# Stepwise substitutions in a nanobody against a bacterial carrier domain

A serine at the start of a helix, flanked by an aspartate and a methionine, is the landmark of this site. It belongs to the target, a bacterial carrier domain-containing protein, and the binder is a 117-residue nanobody. All structures here are models, so every effect on binding is a prediction rather than a measurement.

Target sequence: MEIKEKLALLEEEVLDMAAGELKPETALEDIDTWDSMAALSLIVLMEDKFSKKLTRDNLRTFVTVQDILNFMG

Starting nanobody: QVQLQESGGGLVQAGGSLRLSCKASGILGSDFVMTWYRQAPGKERELVALISRSGRSKTVDSVKGRFTISRDNVQNTVYLEMNNLKPEDTAVYYCNALNILADIDYWGQGTQVTVSS

Structure prediction before any mutation:
């Protein structure tokens, strides 16, 4: 899956953002919609689309969107 | 202290429906998400559905189209509407209030759902 597709999934399924607004270098703390609902939505997305189990410990290590992209593989 | 109480579980035939309720007592902060988990015998507890305070909701793929989560903020109650139930839906269903970024959660005691073939 290409990086543009991964970013689109995050915008649509996790962050409720308009298409094309998200950048890999964006800090999660700077995203107004990065909250517990978004974090849980990301856990669902990782399992459903990437067959990866995102743990609470993994989640605590994420600082930027790039960290999420790295976990997606 | 927050307490969660589930209700509405029971025995139902395959293809049937149930509505679970979870009433919260006490005050939750704004970044708590209400969730339903389930645990079948011999299996790990799994997430089923979640709903934010604002009403954004998601369900996992295995129950998509069959389960619907909703909430009534006046009654401080969350619902799980379960339709077209299957034997594999048999589990104890747990209500959970979770602030995952702060690592704080509260659990109900669970309600049994049994779906017979």
């Amino acid at each position: 899956m290409e990086i543009k597709e991964k970013l689109a999934l995050l915008e649509e399924e996790v962050l409720d953002m308009a298409a094309g607004e998200l950048k890999p270098e964006t800090a999660l703390e700077d995203i107004d919609t990065w909250d517990s609902m978004a974090a849980l939505s990301l856990i669902v997305l990782m399992e459903d689309k990437f067959s990866k189990k995102l743990t609470r410990d993994n989640l605590r290590t994420f600082v930027t969107v790039q960290d999420i992209l790295n976990f997606m593989g | 202290q927050v307490q969660l109480q589930e209700s509405g579980g029971g025995l139902v035939q395959a293809g049937g429906s149930l509505r679970l309720s979870c009433k919260a007592s006490g005050i939750l902060g704004s970044d708590f998400v209400m969730t339903w988990y389930r645990q079948a015998p011999g299996k790990e507890r799994e997430l089923v559905a979640l709903i934010s305070r604002s009403g954004r909701s998601k369900t996992v793929d295995s129950v998509k189209g069959r389960f619907t989560i909703s909430r009534d903020n006046v009654q401080n109650t969350v619902y799980l509407e379960m339709n077209n139930l299957k034997p594999e839906d048999t589990a104890v269903y747990y209500c959970n209030a979770l602030n995952i970024l702060a690592d704080i959660d509260y659990w109900g005691q669970g309600t049994q759902v049994t779906v017979s073939s």

Numbering is sequential along each chain, with no antibody scheme, which makes the landmark Ser36. Every substitution is in the binder, and each step is built on and compared with the best design so far.

## Step 1: I100L + L101I

In CDR3, binder Ile100 rests against target Ser36, Leu40, Arg56 and Leu59, and binder Leu101 against target Asp35 and Ser36. The prediction flags I100L + L101I as a possible affinity loss, and the pair is dropped.

Leu100 reaches only target Ser36 and Ala39, while Ile101 just grazes Ser36. Moving the side-chain branches probably spoils the fit.

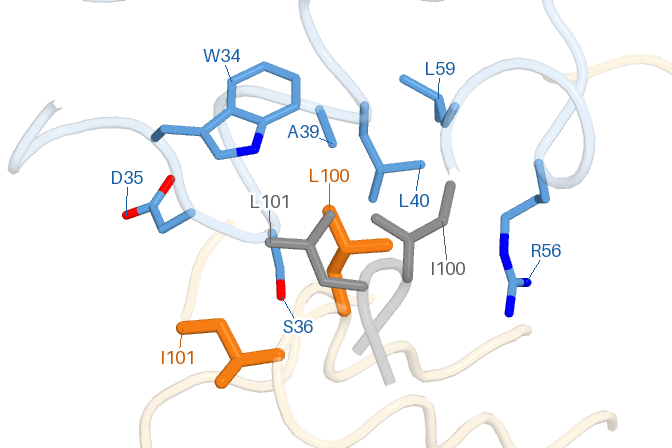
I100L + L101I near target Ser36, Leu40 and Leu59, with old side chains gray, new ones orange and target residues blue. Here and below, any dashes link polar atoms that lie close in one sampled model; the text goes by what most predictions agree on, which may be fewer bonds.

## Step 2: D31S + S57Y

Binder Asp31, in CDR1, hydrogen-bonds to target Ser36 despite lying near the like-charged Asp35. Binder Ser57, in CDR2, brushes target Met37. With D31S + S57Y, the modeled hold is looser, so neither is kept.

Ser31 loses the hydrogen bonds, and Tyr57 adds no real contact. Those bonds may be worth more than relief from charge repulsion.

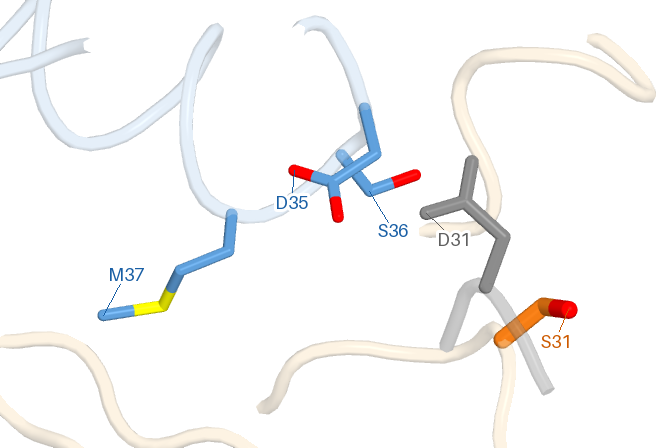
D31S beside target Asp35, Ser36 and Met37.

## Step 3: V33A + L101F

Binder Val33, in CDR1, touches target Ser36, Met37 and Leu40, while binder Leu101 lies on target Asp35 and Ser36. When V33A + L101F is introduced, predicted binding improves, and both carry forward.

Ala33 gives up Leu40, and Phe101 spreads over target Trp34, Asp35 and Leu59. Binder Arg56 gains a hydrogen bond to the backbone of target Thr33. A smaller residue and a broad ring may together seat the binder better.

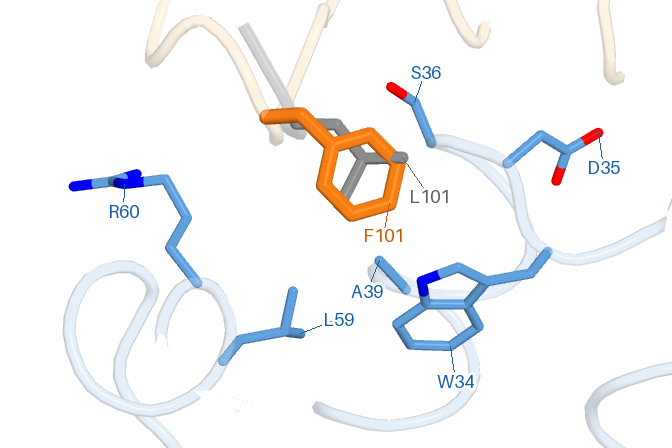
L101F near target Trp34, Asp35 and Leu59.

## Step 4: K58P + F101D

Binder Lys58, in CDR2, forms a salt bridge and hydrogen bond with target Glu13, and binder Phe101 covers the target's Trp34 patch. After K58P + F101D, predicted affinity is far lower, and the pair is discarded.

The model finds no reliable placement for this variant. Plausibly, proline forfeits the charge pair while aspartate brings negative charge toward target Asp35.

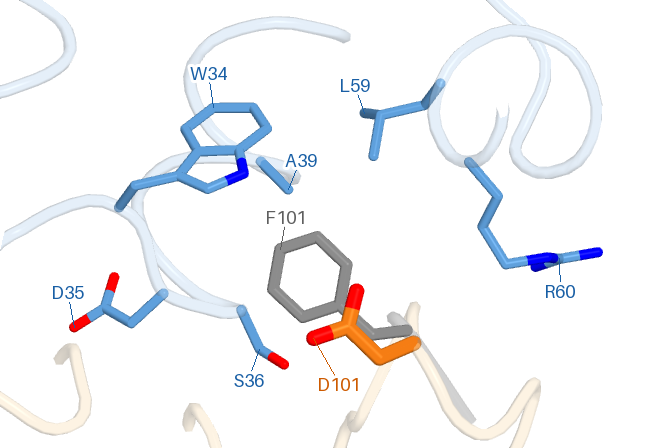
F101D near target Trp34 and Asp35, with the variant laid onto the earlier design's pose.

## Step 5: D103F

Binder Asp103, in CDR3, forms salt bridges with target Arg56 and Arg60. The D103F variant is predicted to be the weaker binder, so aspartate stays.

Phe103 lies against both arginines, but a neutral ring apparently cannot make up for the lost charge pairing.

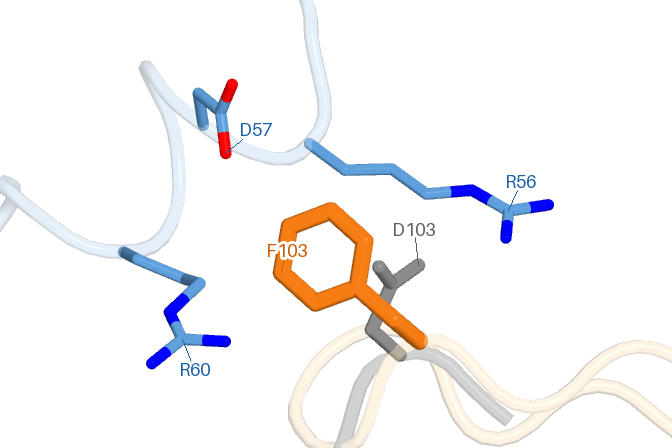
D103F beside target Arg56 and Arg60.

## Step 6: S52Y + R56Q

In CDR2, binder Ser52 touches target Met37, and binder Arg56 engages target Thr33, Asp35 and Met37. S52Y + R56Q is flagged for a possible large affinity loss and is set aside.

Gln56 makes no lasting contact, Tyr52 only skims the surface, and binder Lys58 loses target Glu13. Lost charge and added bulk could both contribute.

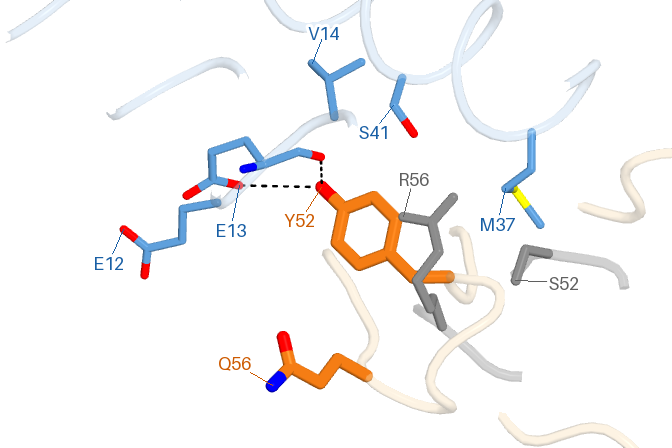
S52Y + R56Q near target Glu13, Val14 and Met37, with the old binder laid onto the new pose.

## Step 7: R53D

Binder Arg53, in CDR2, has no persistent contact with the target. Reversing its charge with R53D gives a tighter predicted hold, and the substitution is kept.

Asp53 makes no persistent contact either, so the contacts do not explain the gain.

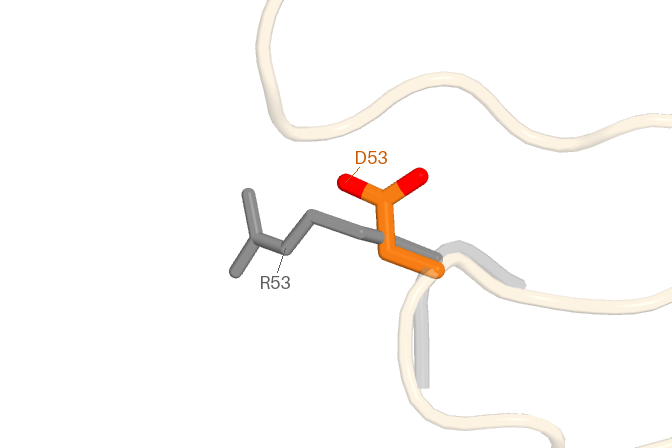
R53D, with no target residue close enough to be drawn.

## Step 8: D31E + A33I

Binder Asp31 hydrogen-bonds to target Ser36, and binder Ala33 sits against target Ser36 and Met37. When D31E + A33I is introduced, modeled binding declines sharply, and both are dropped.

Glu31 keeps the charge but loses the hydrogen bonds. Ile33 reaches target Leu40, yet binder Arg56 leaves target Thr33. The longer side chains may crowd this corner.

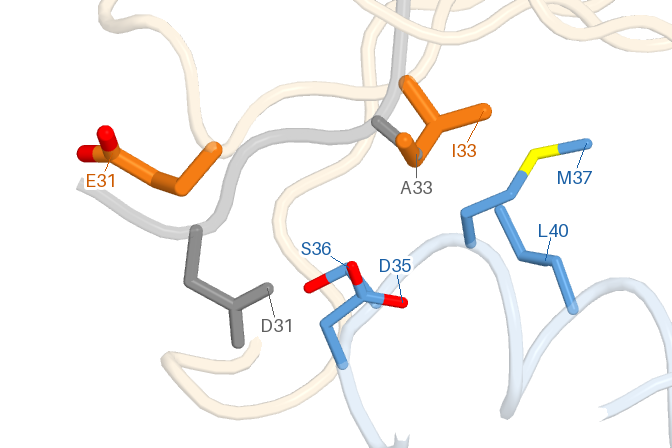
D31E + A33I around target Ser36, Met37 and Leu40.

## Step 9: S52Y + I100L

Binder Ser52 touches target Met37, while binder Ile100 spans target Ser36, Ala39, Arg56 and Leu59. After S52Y + I100L, expected affinity is much lower, so neither is retained.

Tyr52 gains a hydrogen bond to target Ser41, but Leu100 keeps only Ser36. As in step 1, leucine seems to fill this spot poorly, though it is never tested alone.

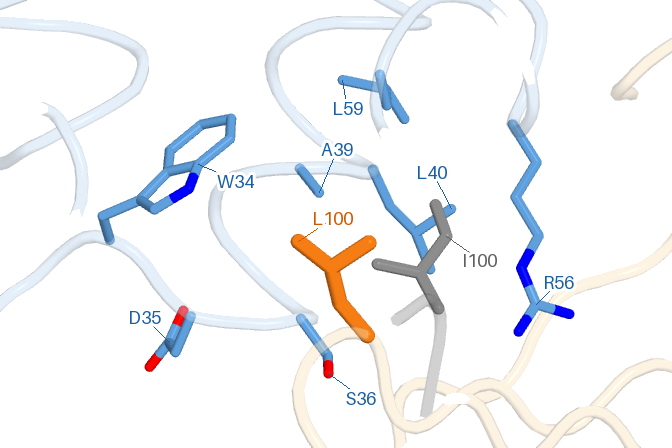
I100L near target Ser36, Ala39, Arg56 and Leu59.

## Step 10: I51M + L98I

Binder Ile51, in CDR2, grazes target Met37, and binder Leu98, in CDR3, touches target Leu40. The I51M + L98I variant is computed to be the stronger binder and becomes the best design so far.

Met51 remains peripheral, while Ile98 meets target Arg56. Binder Leu50 picks up target Leu40 and binder Phe101 gains target Ala39, suggesting that neighboring residues settle more closely.

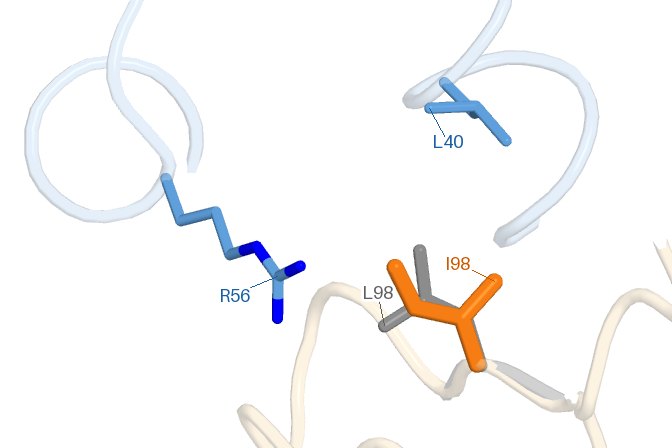
L98I near target Leu40 and Arg56.

## Step 11: A33V + F101L

Binder Ala33 touches target Ser36 and Met37, and binder Phe101 covers target Trp34, Asp35, Ala39 and Leu59. The prediction flags A33V + F101L as a possible steep affinity loss, and it is not adopted.

Val33 regains target Leu40, but Leu101 misses Ala39 and Leu59, and binder Arg56 loses target Thr33. This reversal of step 3 supports the alanine and phenylalanine pair without separating their contributions.

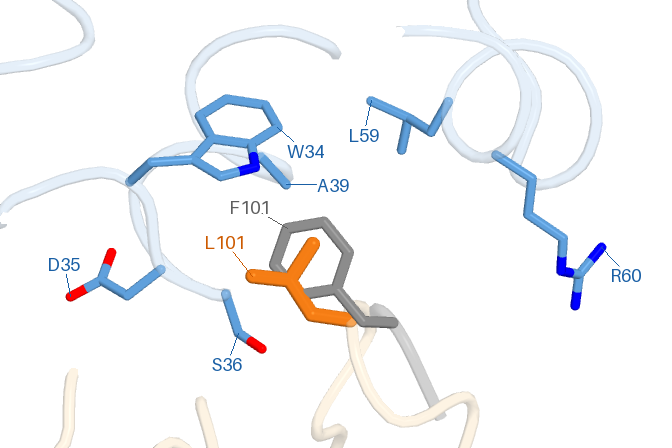
F101L near target Trp34, Asp35, Ala39 and Leu59.

## Step 12: S57A + I98V

Binder Ser57 brushes target Met37, and binder Ile98 leans on target Arg56. With S57A + I98V, the computed hold is tighter, and both carry forward.

Neither new residue makes much contact, but binder Ile100 now reaches target Leu40. The smaller valine may leave it room.

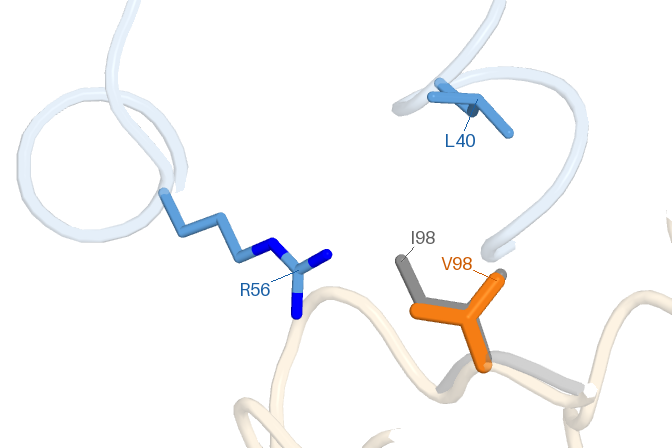
I98V near target Leu40 and Arg56.

## Step 13: A33P + F101Y

Binder Ala33 lies against target Ser36 and Met37, and binder Phe101 against target Trp34, Asp35 and Ala39. When A33P + F101Y is introduced, predicted binding falls steeply, and the pair is dropped.

Tyr101 hydrogen-bonds to Trp34 but loses Ala39, while binder Asp31 and Arg56 each lose a hydrogen bond. Like valine and isoleucine, Pro33 reaches target Leu40, hinting that anything larger than alanine shifts the binder.

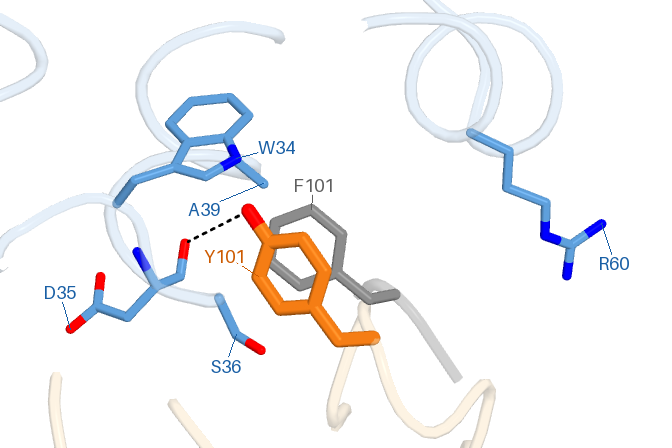
F101Y near target Trp34, Asp35 and Ala39.

## Step 14: L28T + M51I

Binder Leu28, in CDR1, has no stable target contact, and binder Met51 only grazes target Met37. After L28T + M51I, predicted affinity is about the same, and the best design so far stands.

The new residues are equally peripheral. This suggests that the gain in step 10 owes more to L98I than to I51M.

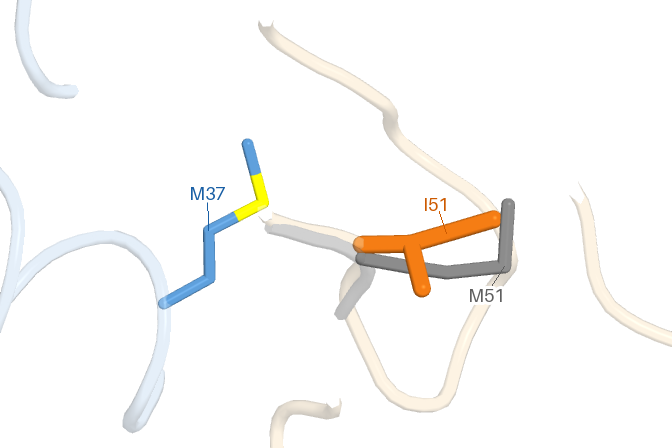
M51I near target Met37.

## Step 15: R56K + V98N

Binder Arg56 forms salt bridges with target Asp16 and Asp35 and hydrogen-bonds to the target's Thr33 backbone. Binder Val98 lightly touches target Ser36, Leu40 and Arg56. The R56K + V98N variant is modeled as a much weaker binder and is discarded.

Asn98 stays marginal, while Lys56 touches only target Met37. Positive charge alone seems insufficient, perhaps because arginine's broad guanidinium group can engage several partners at once.

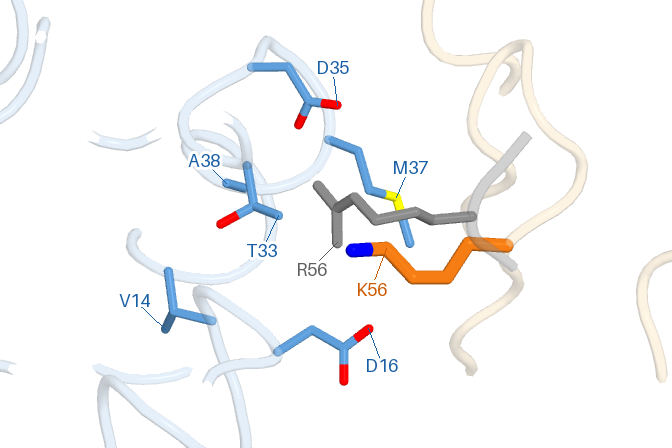
R56K near target Asp16, Thr33, Asp35 and Met37.

## Step 16: I104G + D105S

In CDR3, binder Ile104 skims target Arg56, and binder Asp105 forms a salt bridge with it. I104G + D105S is flagged as a possible affinity loss, so neither is kept.

Ser105 loses that bridge, although binder Asp103 gains one with target Arg60. The missing charge is a likely cause, and glycine may also loosen the loop.

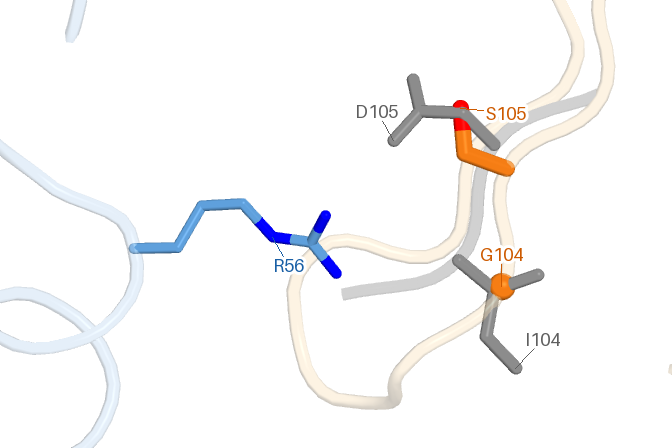
I104G + D105S near target Arg56.

## Step 17: I100W

Binder Ile100 nestles against target Ser36, Ala39, Leu40 and Arg56. With I100W, the predicted hold is far looser, and isoleucine stays.

Trp100 keeps those partners and adds target Ile43 and Leu59, but binder Asp105 loses its salt bridge and binder Lys58 leaves target Met37. The large ring may displace its neighbors, so wider contact need not mean a better fit.

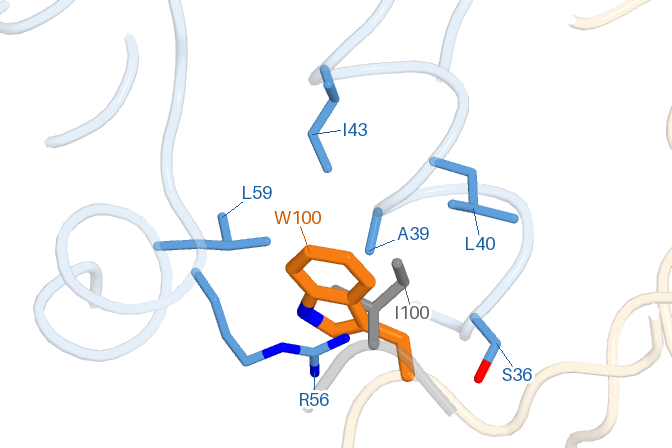
I100W near target Leu40, Ile43, Arg56 and Leu59.

## Step 18: T35N + S52R

Binder Thr35, in CDR1, brushes target Leu40, and binder Ser52 touches target Met37. When T35N + S52R is introduced, computed binding drops markedly, and both are left behind.

Asn35 remains marginal. Arg52 forms a salt bridge with target Asp35, while binder Arg56 loses both Asp35 and Thr33. The newcomer appears to displace a better-placed arginine.

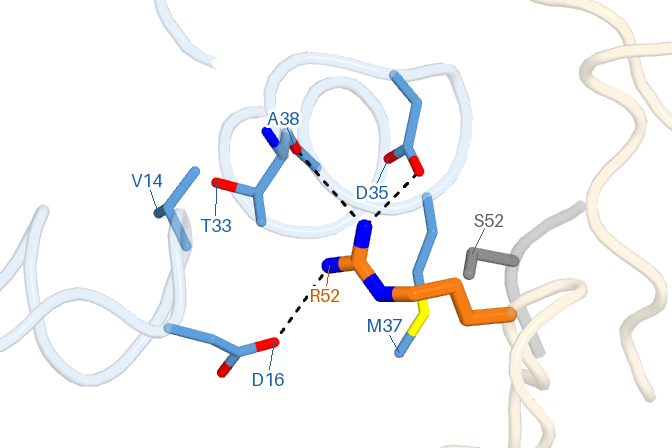
S52R near target Thr33, Asp35 and Met37.

## Step 19: D103E + D105E

Binder Asp103 and Asp105 both form salt bridges with target Arg56. After D103E + D105E, expected affinity is lower, and the aspartates remain.

Glu105 keeps Arg56, but Glu103 switches to target Arg60, and binder Ile100 loses contact with target Arg56. Length probably matters here as well as charge.

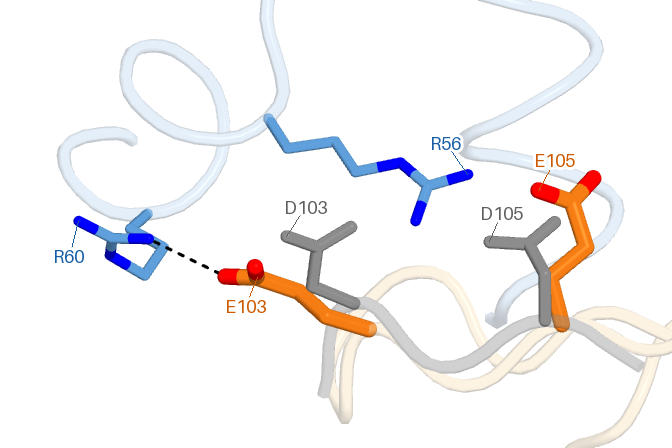
D103E + D105E beside target Arg56 and Arg60.

## The final design

The best design overall comes from step 12 and differs from the start by V33A + I51M + R53D + S57A + L98V + L101F. It is predicted to bind far better than the starting nanobody, with a confidently modeled interface.

Final sequence: QVQLQESGGGLVQAGGSLRLSCKASGILGSDFAMTWYRQAPGKERELVALMSDSGRAKTVDSVKGRFTISRDNVQNTVYLEMNNLKPEDTAVYYCNAVNIFADIDYWGQGTQVTVSS

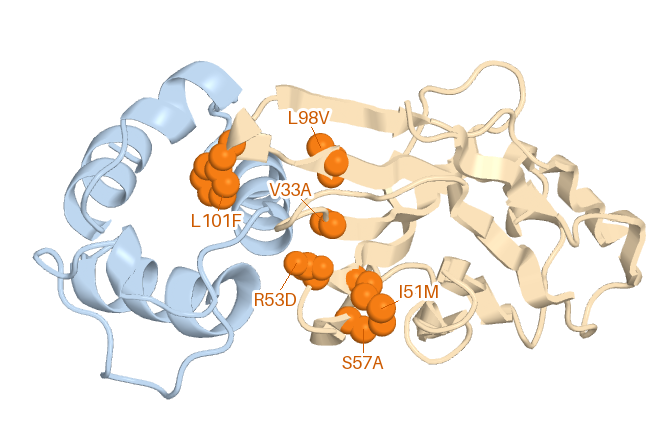
The whole final complex, with the target pale blue, the binder pale orange and side chains that differ from the start as orange spheres.

## What this target wants from a binder

Around target Ser36, the predictions favor a close fit: binder Asp31 for hydrogen bonds, a small Ala33, and Ile100 against target Ala39 and Leu40, with a compact Val98 nearby. They favor Phe101 over target Trp34 and Asp35, while binder Leu50 and a small Ser52 cover target Met37.

The favored charges complement the target on both sides. Binder Arg56 meets target Asp16, Asp35 and the Thr33 backbone, binder Lys58 meets target Glu13, and binder Asp103 and Asp105 meet target Arg56. Binder Asp53 is also preferred, for reasons the contacts do not show.

The predictions discourage bulk at binder positions 33, 52 and 100, and the removal of these charge pairs. They also caution against seemingly mild swaps such as Asp to Glu, Arg to Lys or Ile to Leu at the main contacts, although that evidence comes from paired substitutions.